The target is a phosphoribosyltransferase domain-containing protein from Thermoprotei: MLPINHGGNEKFQLITWSQVDEAVNKIAEGIGASSFRPDAIVCIMRGGLIPGRLLADRLGIDDIGTIEVKLYISPGQRMERPFLRQPLTLPIKDRKVLLVDDVSDSGLTLQFAVQALSLYMPSDIRTAALYVKPWTKLVPDYYAEQVNKWIIFPWEVGEFKRESNNKNSSK

The starting binder is a nanobody, numbered sequentially along its chain: QVQLAESGGGLVQPGGSLRLSCSASGGLSSNAEMGWYRQAPGKQRELVASIHENIFVYTNYADSVKGRFTISRDNVEKRVYLEMNNLKPEDTAVYYCNAHQGYFAYWGQGTQVTVSS

Predicted structure:
């Protein structure tokens, strides 16, 4: 059973599909109000997959690619290091790319992803995330809302339930 | 509260030059898009030039000004500049500074540029 947030003291916030739709619409509206007209979307796996697919529909963009960035601390190191676990296969040379994630937390994933995509020589890269944390080092060019709680998306309910069961069991 | 203020407009002869400046105050992040739009009498507001920076600097220009106008940005001072060279009568318009961050758009009050003999 998932925890229920009735008192406003919860360390996390459950996001509904309706809230996801509203956030996607706000981002699409922000893009429309700007000078940017993307012709390709790159989703940062896994969190960017669903937001990116929804934005592709709103913006009428057929070309969707993915990359996977991992952050990890090697033995003996004190800082997280990003690496590209799955490279981009969509051609983006001279394209206007919208890079999409679900949340910009530290900003390291977005920073590394922009650098990685630049090697493919797009004509422009702009970033989007549904939510942004106040401490991020890279504020997305488009976002719906600043949040400071741990976000649980509707596509993460299974992961959340498994973590809750592990904490309540000796497994 | 982001506020944008333009300066540098005026009357200039064809072939002349002007430099527009726009300052931003308030909580605009260093990677926010900034740029210039213009509106001539009886016409729709149109993009002139934009600049944004996440890790790299990207610029965009309207075809009608490419090669004649240059946009640049001072992220420390939160300023954007438009250097306008080889001005033509069709460049006559009110020029607006603009910024975008998140889903918010911010506009200045505009500065008149008139290119006339």
């Amino acid at each position: 059973m998932l925890p229920i947030n009735h008192g406003g003291n919860e360390k996390f916030q459950l996001i509904t599909w309706s809230q996801v739709d509203e956030a996607v619409n706000k981002i699409a509206e922000g893009i429309g109000a700007s000078s940017f007209r993307p012709d390709a979307i790159v989703c940062i796996m896994r969190g960017g997959l669903i937001p990116g697919r929804l934005l592709a529909d709103r913006l009428g963009i057929d070309d969707i690619g993915t990359i996977e960035v991992k952050l990890y601390i090697s033995p003996g190191q004190r800082m997280e290091r990003p690496f590209l676990r799955q490279p981009l296969t969509l051609p983006i040379k001279d394209r206007k790319v919208l890079l999409v994630d679900d949340v910009s937390d530290s900003g390291l994933t977005l920073q590394f992803a922009v650098q990685a995509l630049s090697l493919y020589m797009p004509s422009d890269i702009r970033t989007a995330a549904l939510y942004v944390k106040p401490w991020t080092k890279l504020v997305p060019d488009y976002y719906a809302e600043q949040v400071n709680k741990w976000i649980i998306f509707p596509w993460e309910v299974g992961e959340f339930k498994r973590e809750s069961n592990n904490k309540n069991s000796s497994k | 509260q982001v506020q944008l203020a333009e300066s540098g407009g005026g009357l200039v002869q064809p072939g002349g030059s002007l430099r527009l400046s726009c300052s931003a105050s308030g909580g605009l992040s260093s990677n926010a898009e900034m740029g210039w739009y213009r509106q001539a009498p009886g016409k729709q507001r149109e993009l002139v030039a934009s600049i944004h920076e996440n890790i790299f600097v990207y610029t965009n220009y309207a075809d009608s000004v490419k090669g004649r106008f240059t946009i640049s940005r001072d992220n420390v001072e939160k300023r954007v500049y438009l250097e306008m060279n080889n001005l033509k009568p069709e460049d006559t318009a009110v020029y607006y500074c603009n910024a975008h961050q998140g889903y918010f758009a911010y506009w200045g009050q505009g500065t008149q540029v008139t290119v006339s003999s």

All structures and binding outcomes here are computed predictions, and none comes from an assay.

Can you tell me whether Phe56Leu + Gly102Asn gains or loses affinity? In the starting binder, Phe56 in CDR2 rests against the target's helical Val114, Gln115 and Ser118, while Gly102 in CDR3 shares a backbone hydrogen bond with target Asp141.

It gains a great deal of predicted affinity and becomes the template, the best design so far, on which further swaps are made. Leu56 keeps only the target Val114 contact, and Asn102 lies against target Tyr143, hydrogen-bonding to its backbone. Binder Asn54 also gains a bond to the backbone of target Val139. These bonds may help, but neither swap can be credited alone.

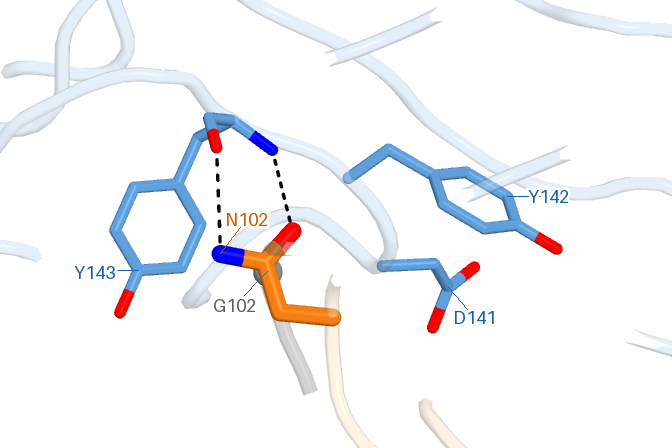
Gly102Asn near target Asp141, Tyr142 and Tyr143, with the old residue gray, the new one orange and the target blue. Dashes in these pictures mark polar contacts in a single prediction; the text counts only contacts that most of the models share.

Binder Ile55 in CDR2 nestles against target Gln111, Val114 and Leu138. Were the binder to carry Ile55Ser, how would it fare?

It is predicted to fare far worse than the template. Ser55 meets target Gln115 instead, and binder Leu56 slips off target Val114. A small polar side chain probably cannot cover this hydrophobic patch.

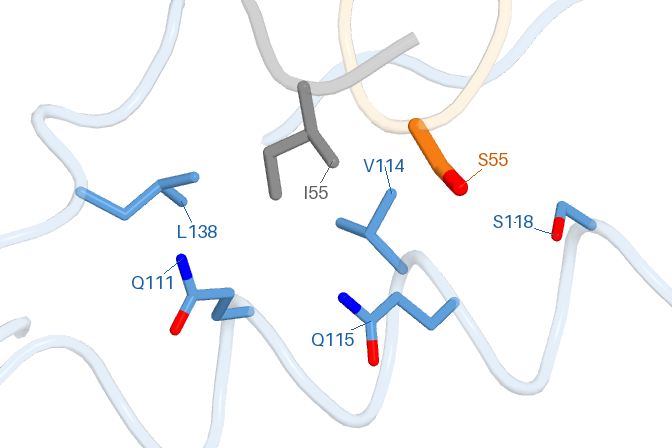
Ile55Ser among target Gln111, Val114, Gln115 and Leu138.

Where does Asn102Arg land, given that it replaces the residue bonded to target Tyr143?

It lands below the template in predicted binding. Arg102 still leans on target Tyr143 but bonds to the backbone of target Ala144, and binder Tyr103 gains contacts. The contacts alone do not explain the loss.

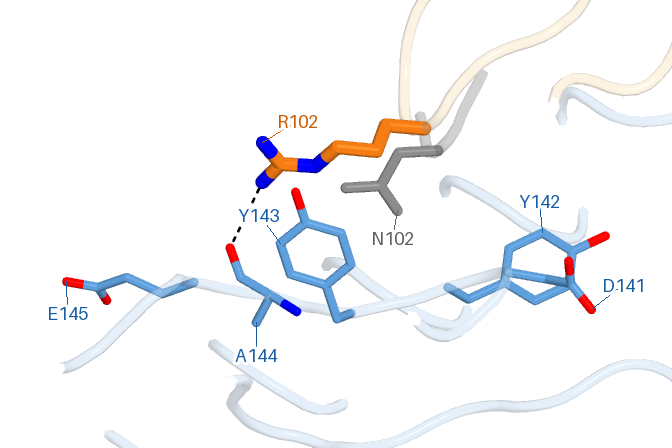
Asn102Arg beside target Asp141 through Glu145.

Binder Tyr58 in CDR2 covers target Ser123, Asp124 and Ile125, while binder Asn102 holds target Tyr143. Is Tyr58Leu + Asn102Ser a poorer binder than the template?

Yes, it is predicted to be much poorer. It cannot be placed reliably on the target, so its contacts are unknown. Losing the broad ring, the amide's reach, or both could be responsible.

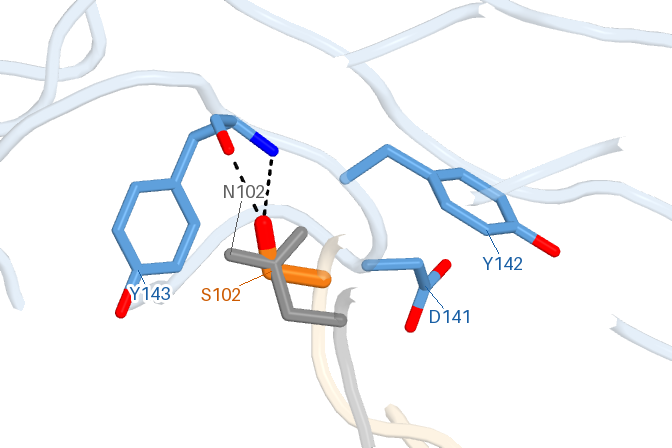
Asn102Ser near target Asp141, Tyr142 and Tyr143.

Does Glu33Asp + His52Asn + Tyr58Arg + Asn102Val gain or lose affinity? Besides the two positions just discussed, it changes Glu33 in CDR1, which hydrogen-bonds to target Ser35 and forms a salt bridge with target Arg126, and His52 in CDR2, which touches target Arg126 and Asp141.

Predicted affinity falls steeply. With four swaps and no dependable model of the complex, we cannot assign the blame.

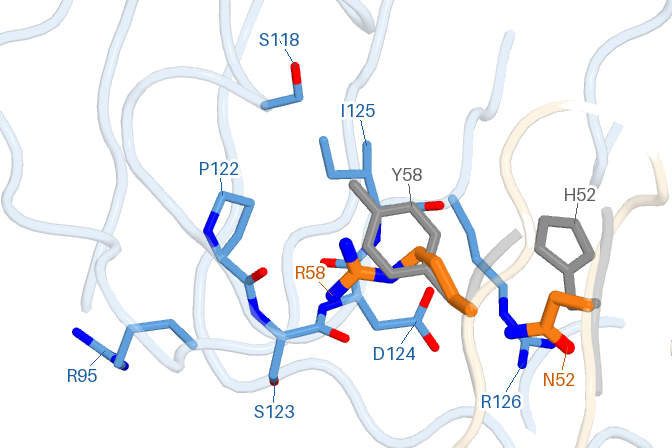
Tyr58Arg and His52Asn laid onto the template's pose, near target Pro122 through Arg126.

Binder Asn31 in CDR1 only grazes target Val139 and Asp141. How would the binder fare with Asn31Asp?

Far worse than the template, the prediction says. Asp31 finds no lasting contact, perhaps because target Asp141 repels its negative charge.

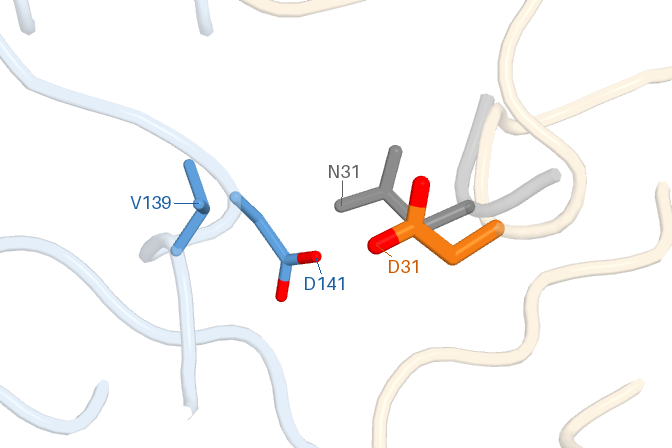
Asn31Asp near target Val139 and Asp141.

Binder Tyr103 in CDR3 skims target Lys26, Gly30 and Tyr143. Where does Tyr103Val land?

It lands above the template in predicted binding and takes its place. Val103 settles against target Lys26, suggesting that a compact side chain fits this helix better than a bulky ring.

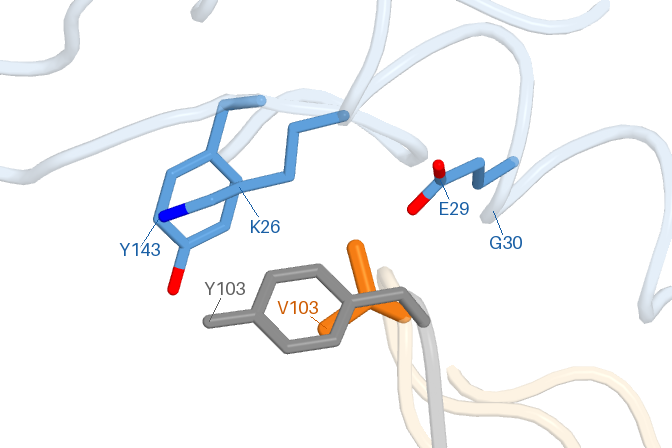
Tyr103Val beside target Lys26, Glu29, Gly30 and Tyr143.

Is Ser50Gln + Asn54Leu + Tyr58Arg + Asn102Asp a poorer binder than this new template? In CDR2, Ser50 hydrogen-bonds to target Ser35, and Asn54 to target Val139 and Asp141. Binder Tyr58 and Asn102 sit as before.

Yes, it is computed to be far poorer, with no trustworthy binding position. Leucine's side chain cannot replace asparagine's hydrogen bonds, though any of these swaps could contribute.

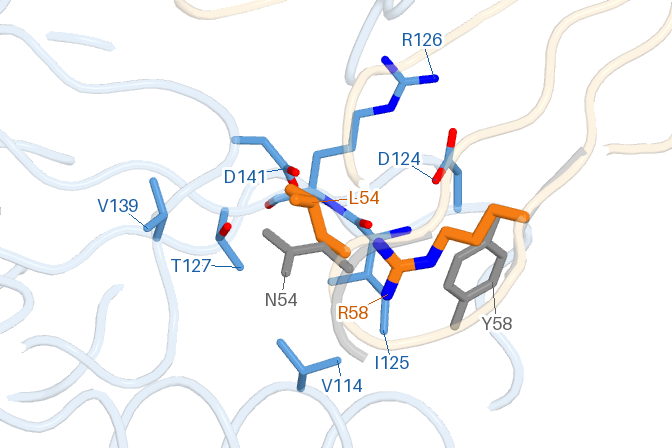
Asn54Leu and Tyr58Arg laid onto the template's pose, near target Asp124, Arg126, Val139 and Asp141.

Can you tell me whether Asn54Asp + Ile55Val + Leu56Arg + Tyr58Thr gains or loses affinity? These CDR2 residues span target Asp141, the patch around target Val114, and target Ser123 through Ile125.

It loses heavily in predicted affinity, and its placement is uncertain. An acid beside target Asp141 and reduced hydrophobic cover are plausible causes, but we cannot separate them.

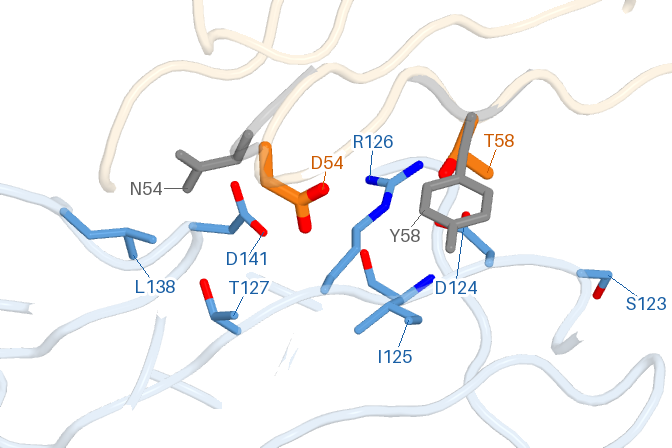
Asn54Asp and Tyr58Thr laid onto the template's pose, near target Ser123 through Thr127 and Asp141.

Were the binder to carry Ser29Phe + His52Ser + Ile55Glu + Val103Phe, how would it fare? Ser29 in CDR1 has no regular partner, while the others touch target Arg126, the Val114 patch and Lys26, respectively.

It is expected to fare much worse, and no convincing complex emerges. A charge on the hydrophobic patch and a ring back at position 103 are suspects, though neither is isolated.

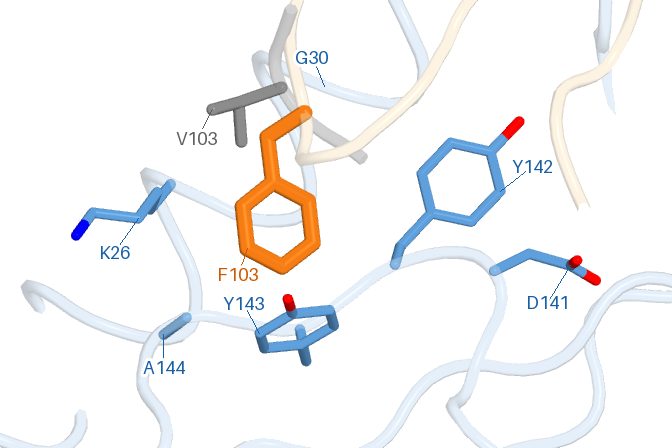
Val103Phe laid onto the template's pose, near target Lys26, Gly30 and Tyr143.

Binder Glu33 links target Ser35 and Arg126, and binder Leu56 touches target Val114. Where does Glu33Asp + Leu56Phe land?

Its predicted binding lands far below the template's. Asp33 keeps the salt bridge and a hydrogen bond to target Ser35 but loses the bond to that residue's backbone, perhaps because it is shorter. Phe56 regains its original contacts. Either swap could account for the drop.

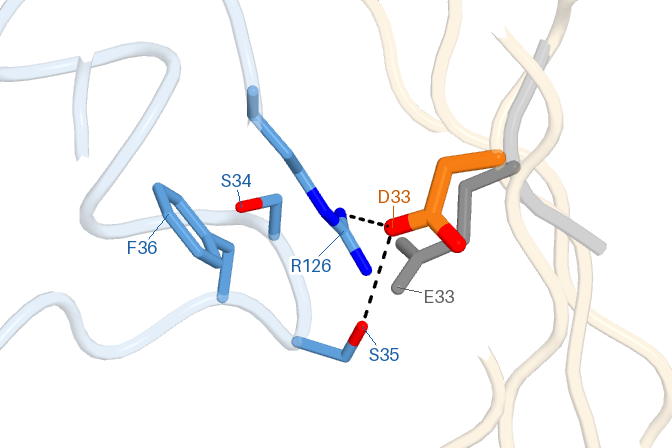
Glu33Asp near target Ser34, Ser35, Phe36 and Arg126.

Binder His52 lies against target Arg126. Does His52Ser alone make a poorer binder?

Yes, the modelled binding is poorer. Ser52 hydrogen-bonds to that arginine, which apparently does not make up for losing the ring's surface.

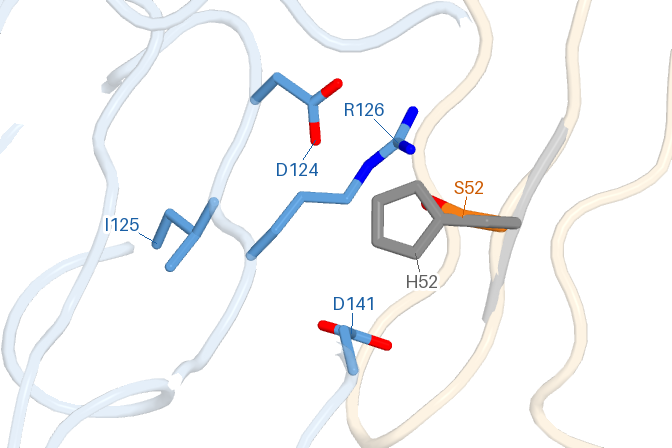
His52Ser near target Asp124, Ile125, Arg126 and Asp141.

In the current template, binder Asn31 hydrogen-bonds to the backbone of target Val139. Does Asn31Asp gain or lose affinity here?

Again it loses much predicted affinity. Asp31 merely brushes that valine. Its side chain cannot donate a hydrogen bond as the amide can, and repulsion from target Asp141 would fit both results.

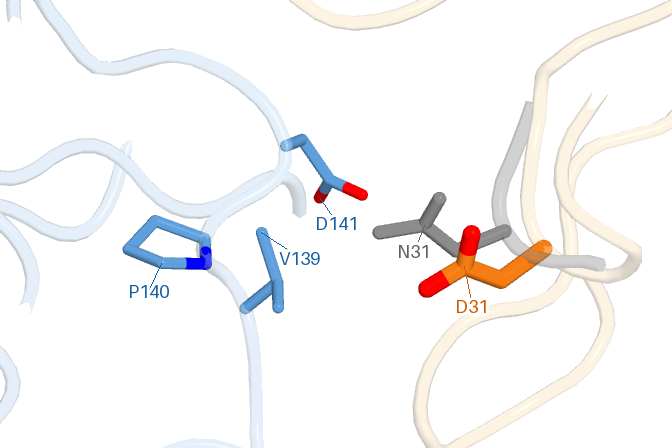
Asn31Asp beside target Val139, Pro140 and Asp141.

Binder Phe104 in CDR3 has no consistent contact with the target. How would Phe104Asp fare?

Its predicted binding is about on par, and the template keeps Phe104. Asp104 also makes no lasting contact, which probably explains the tolerance.

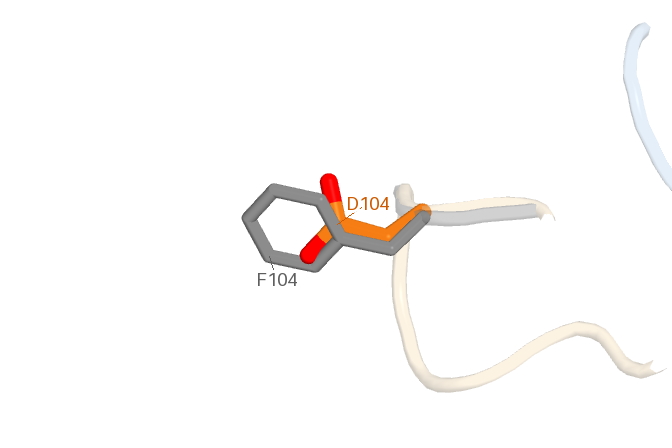
Phe104Asp, with no target residue close enough to draw.

Where does Asn54Arg + Asn102Val land? Binder Asn54 bonds to target Val139 and Asp141, and binder Asn102 to target Tyr143.

The prediction puts it far below the template, without a settled orientation. Removing two amides that engage the target's backbone may be the cause.

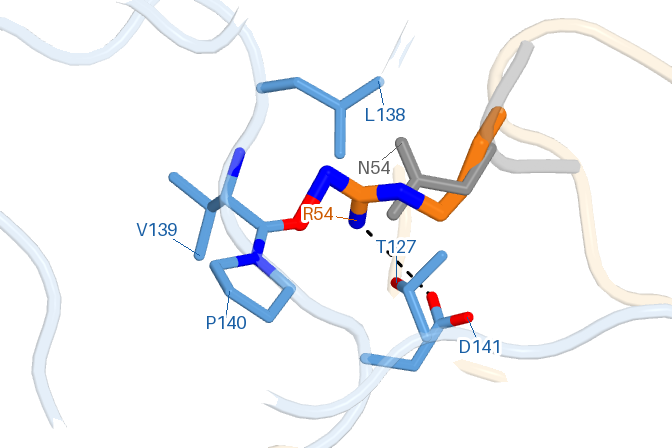
Asn54Arg near target Thr127 and Leu138 through Asp141.

Binder Ile55 now touches target Gln111, Val114, Gln115 and Leu138. Does Ile55Ser make this template a poorer binder?

Yes, it is predicted to be poorer, though the drop is smaller than before. Ser55 only skims the helix, binder Leu56 leaves target Val114, and binder Asn54 trades its backbone bond from target Val139 to Ile125. Isoleucine seems to keep its neighbours in place too.

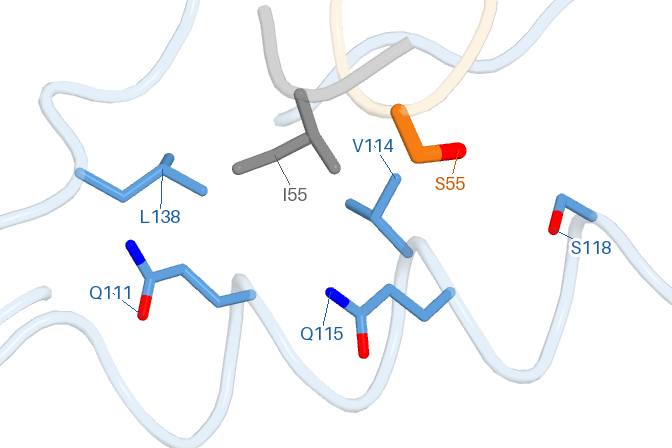
Ile55Ser near target Val114, Gln115, Ser118 and Leu138.

Can you tell me whether His52Ser + Glu53Lys + His100Ala + Gln101Glu gains or loses affinity? Binder His52 touches target Arg126, and His100 in CDR3 touches target Ala33 and Ser34, bonding to the alanine's backbone. Binder Glu53 and Gln101 have no stable target partners.

It gains predicted affinity and becomes the template. Ser52 rests against target Arg126, Ala100 against target Ser34, and binder Val103 now reaches target Glu29. Lys53 and Glu101 stay unengaged. Since His52Ser alone is unfavourable, the other swaps presumably compensate, though the contacts do not show how.

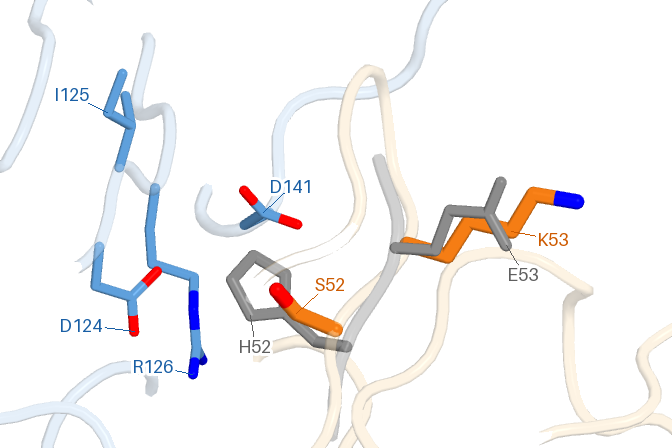
His52Ser and Glu53Lys near target Asp124, Ile125, Arg126 and Asp141.

This design is the best overall, and is predicted to bind far better than the start. It carries His52Ser + Glu53Lys + Phe56Leu + His100Ala + Gln101Glu + Gly102Asn + Tyr103Val: QVQLAESGGGLVQPGGSLRLSCSASGGLSSNAEMGWYRQAPGKQRELVASISKNILVYTNYADSVKGRFTISRDNVEKRVYLEMNNLKPEDTAVYYCNAAENVFAYWGQGTQVTVSS

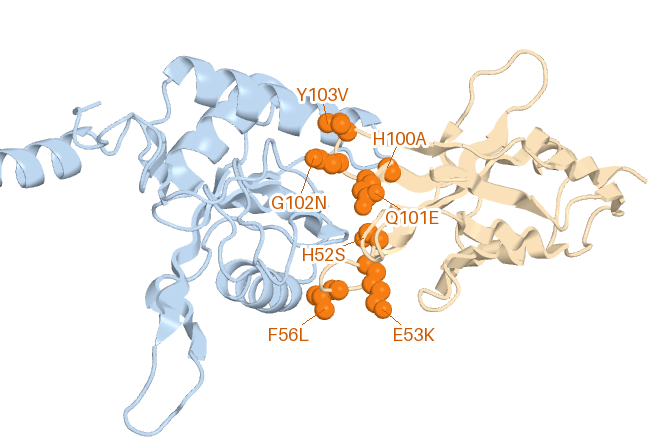
The final complex, with the target pale blue, the binder pale orange and side chains that differ from the start as orange spheres.

So what does this target want from a binder? The predictions favour neutral amides at binder positions 31, 54 and 102, bonding to the target's backbone at Val139 and Tyr143. They favour aliphatic side chains against its helices, with binder Ile55 and Leu56 at target Val114 and a compact Val103 at target Lys26. The best design also keeps binder Glu33 between target Ser35 and Arg126, Ser50 bonded to target Ser35, and the Tyr58 ring over target Ser123 through Ile125.

Single swaps support the choices at binder positions 31, 55, 102 and 103, while the rest depend on combined swaps. The predictions argue against aspartate at 31, serine at 55, arginine at 102, tyrosine at 103, and serine at 52 on its own.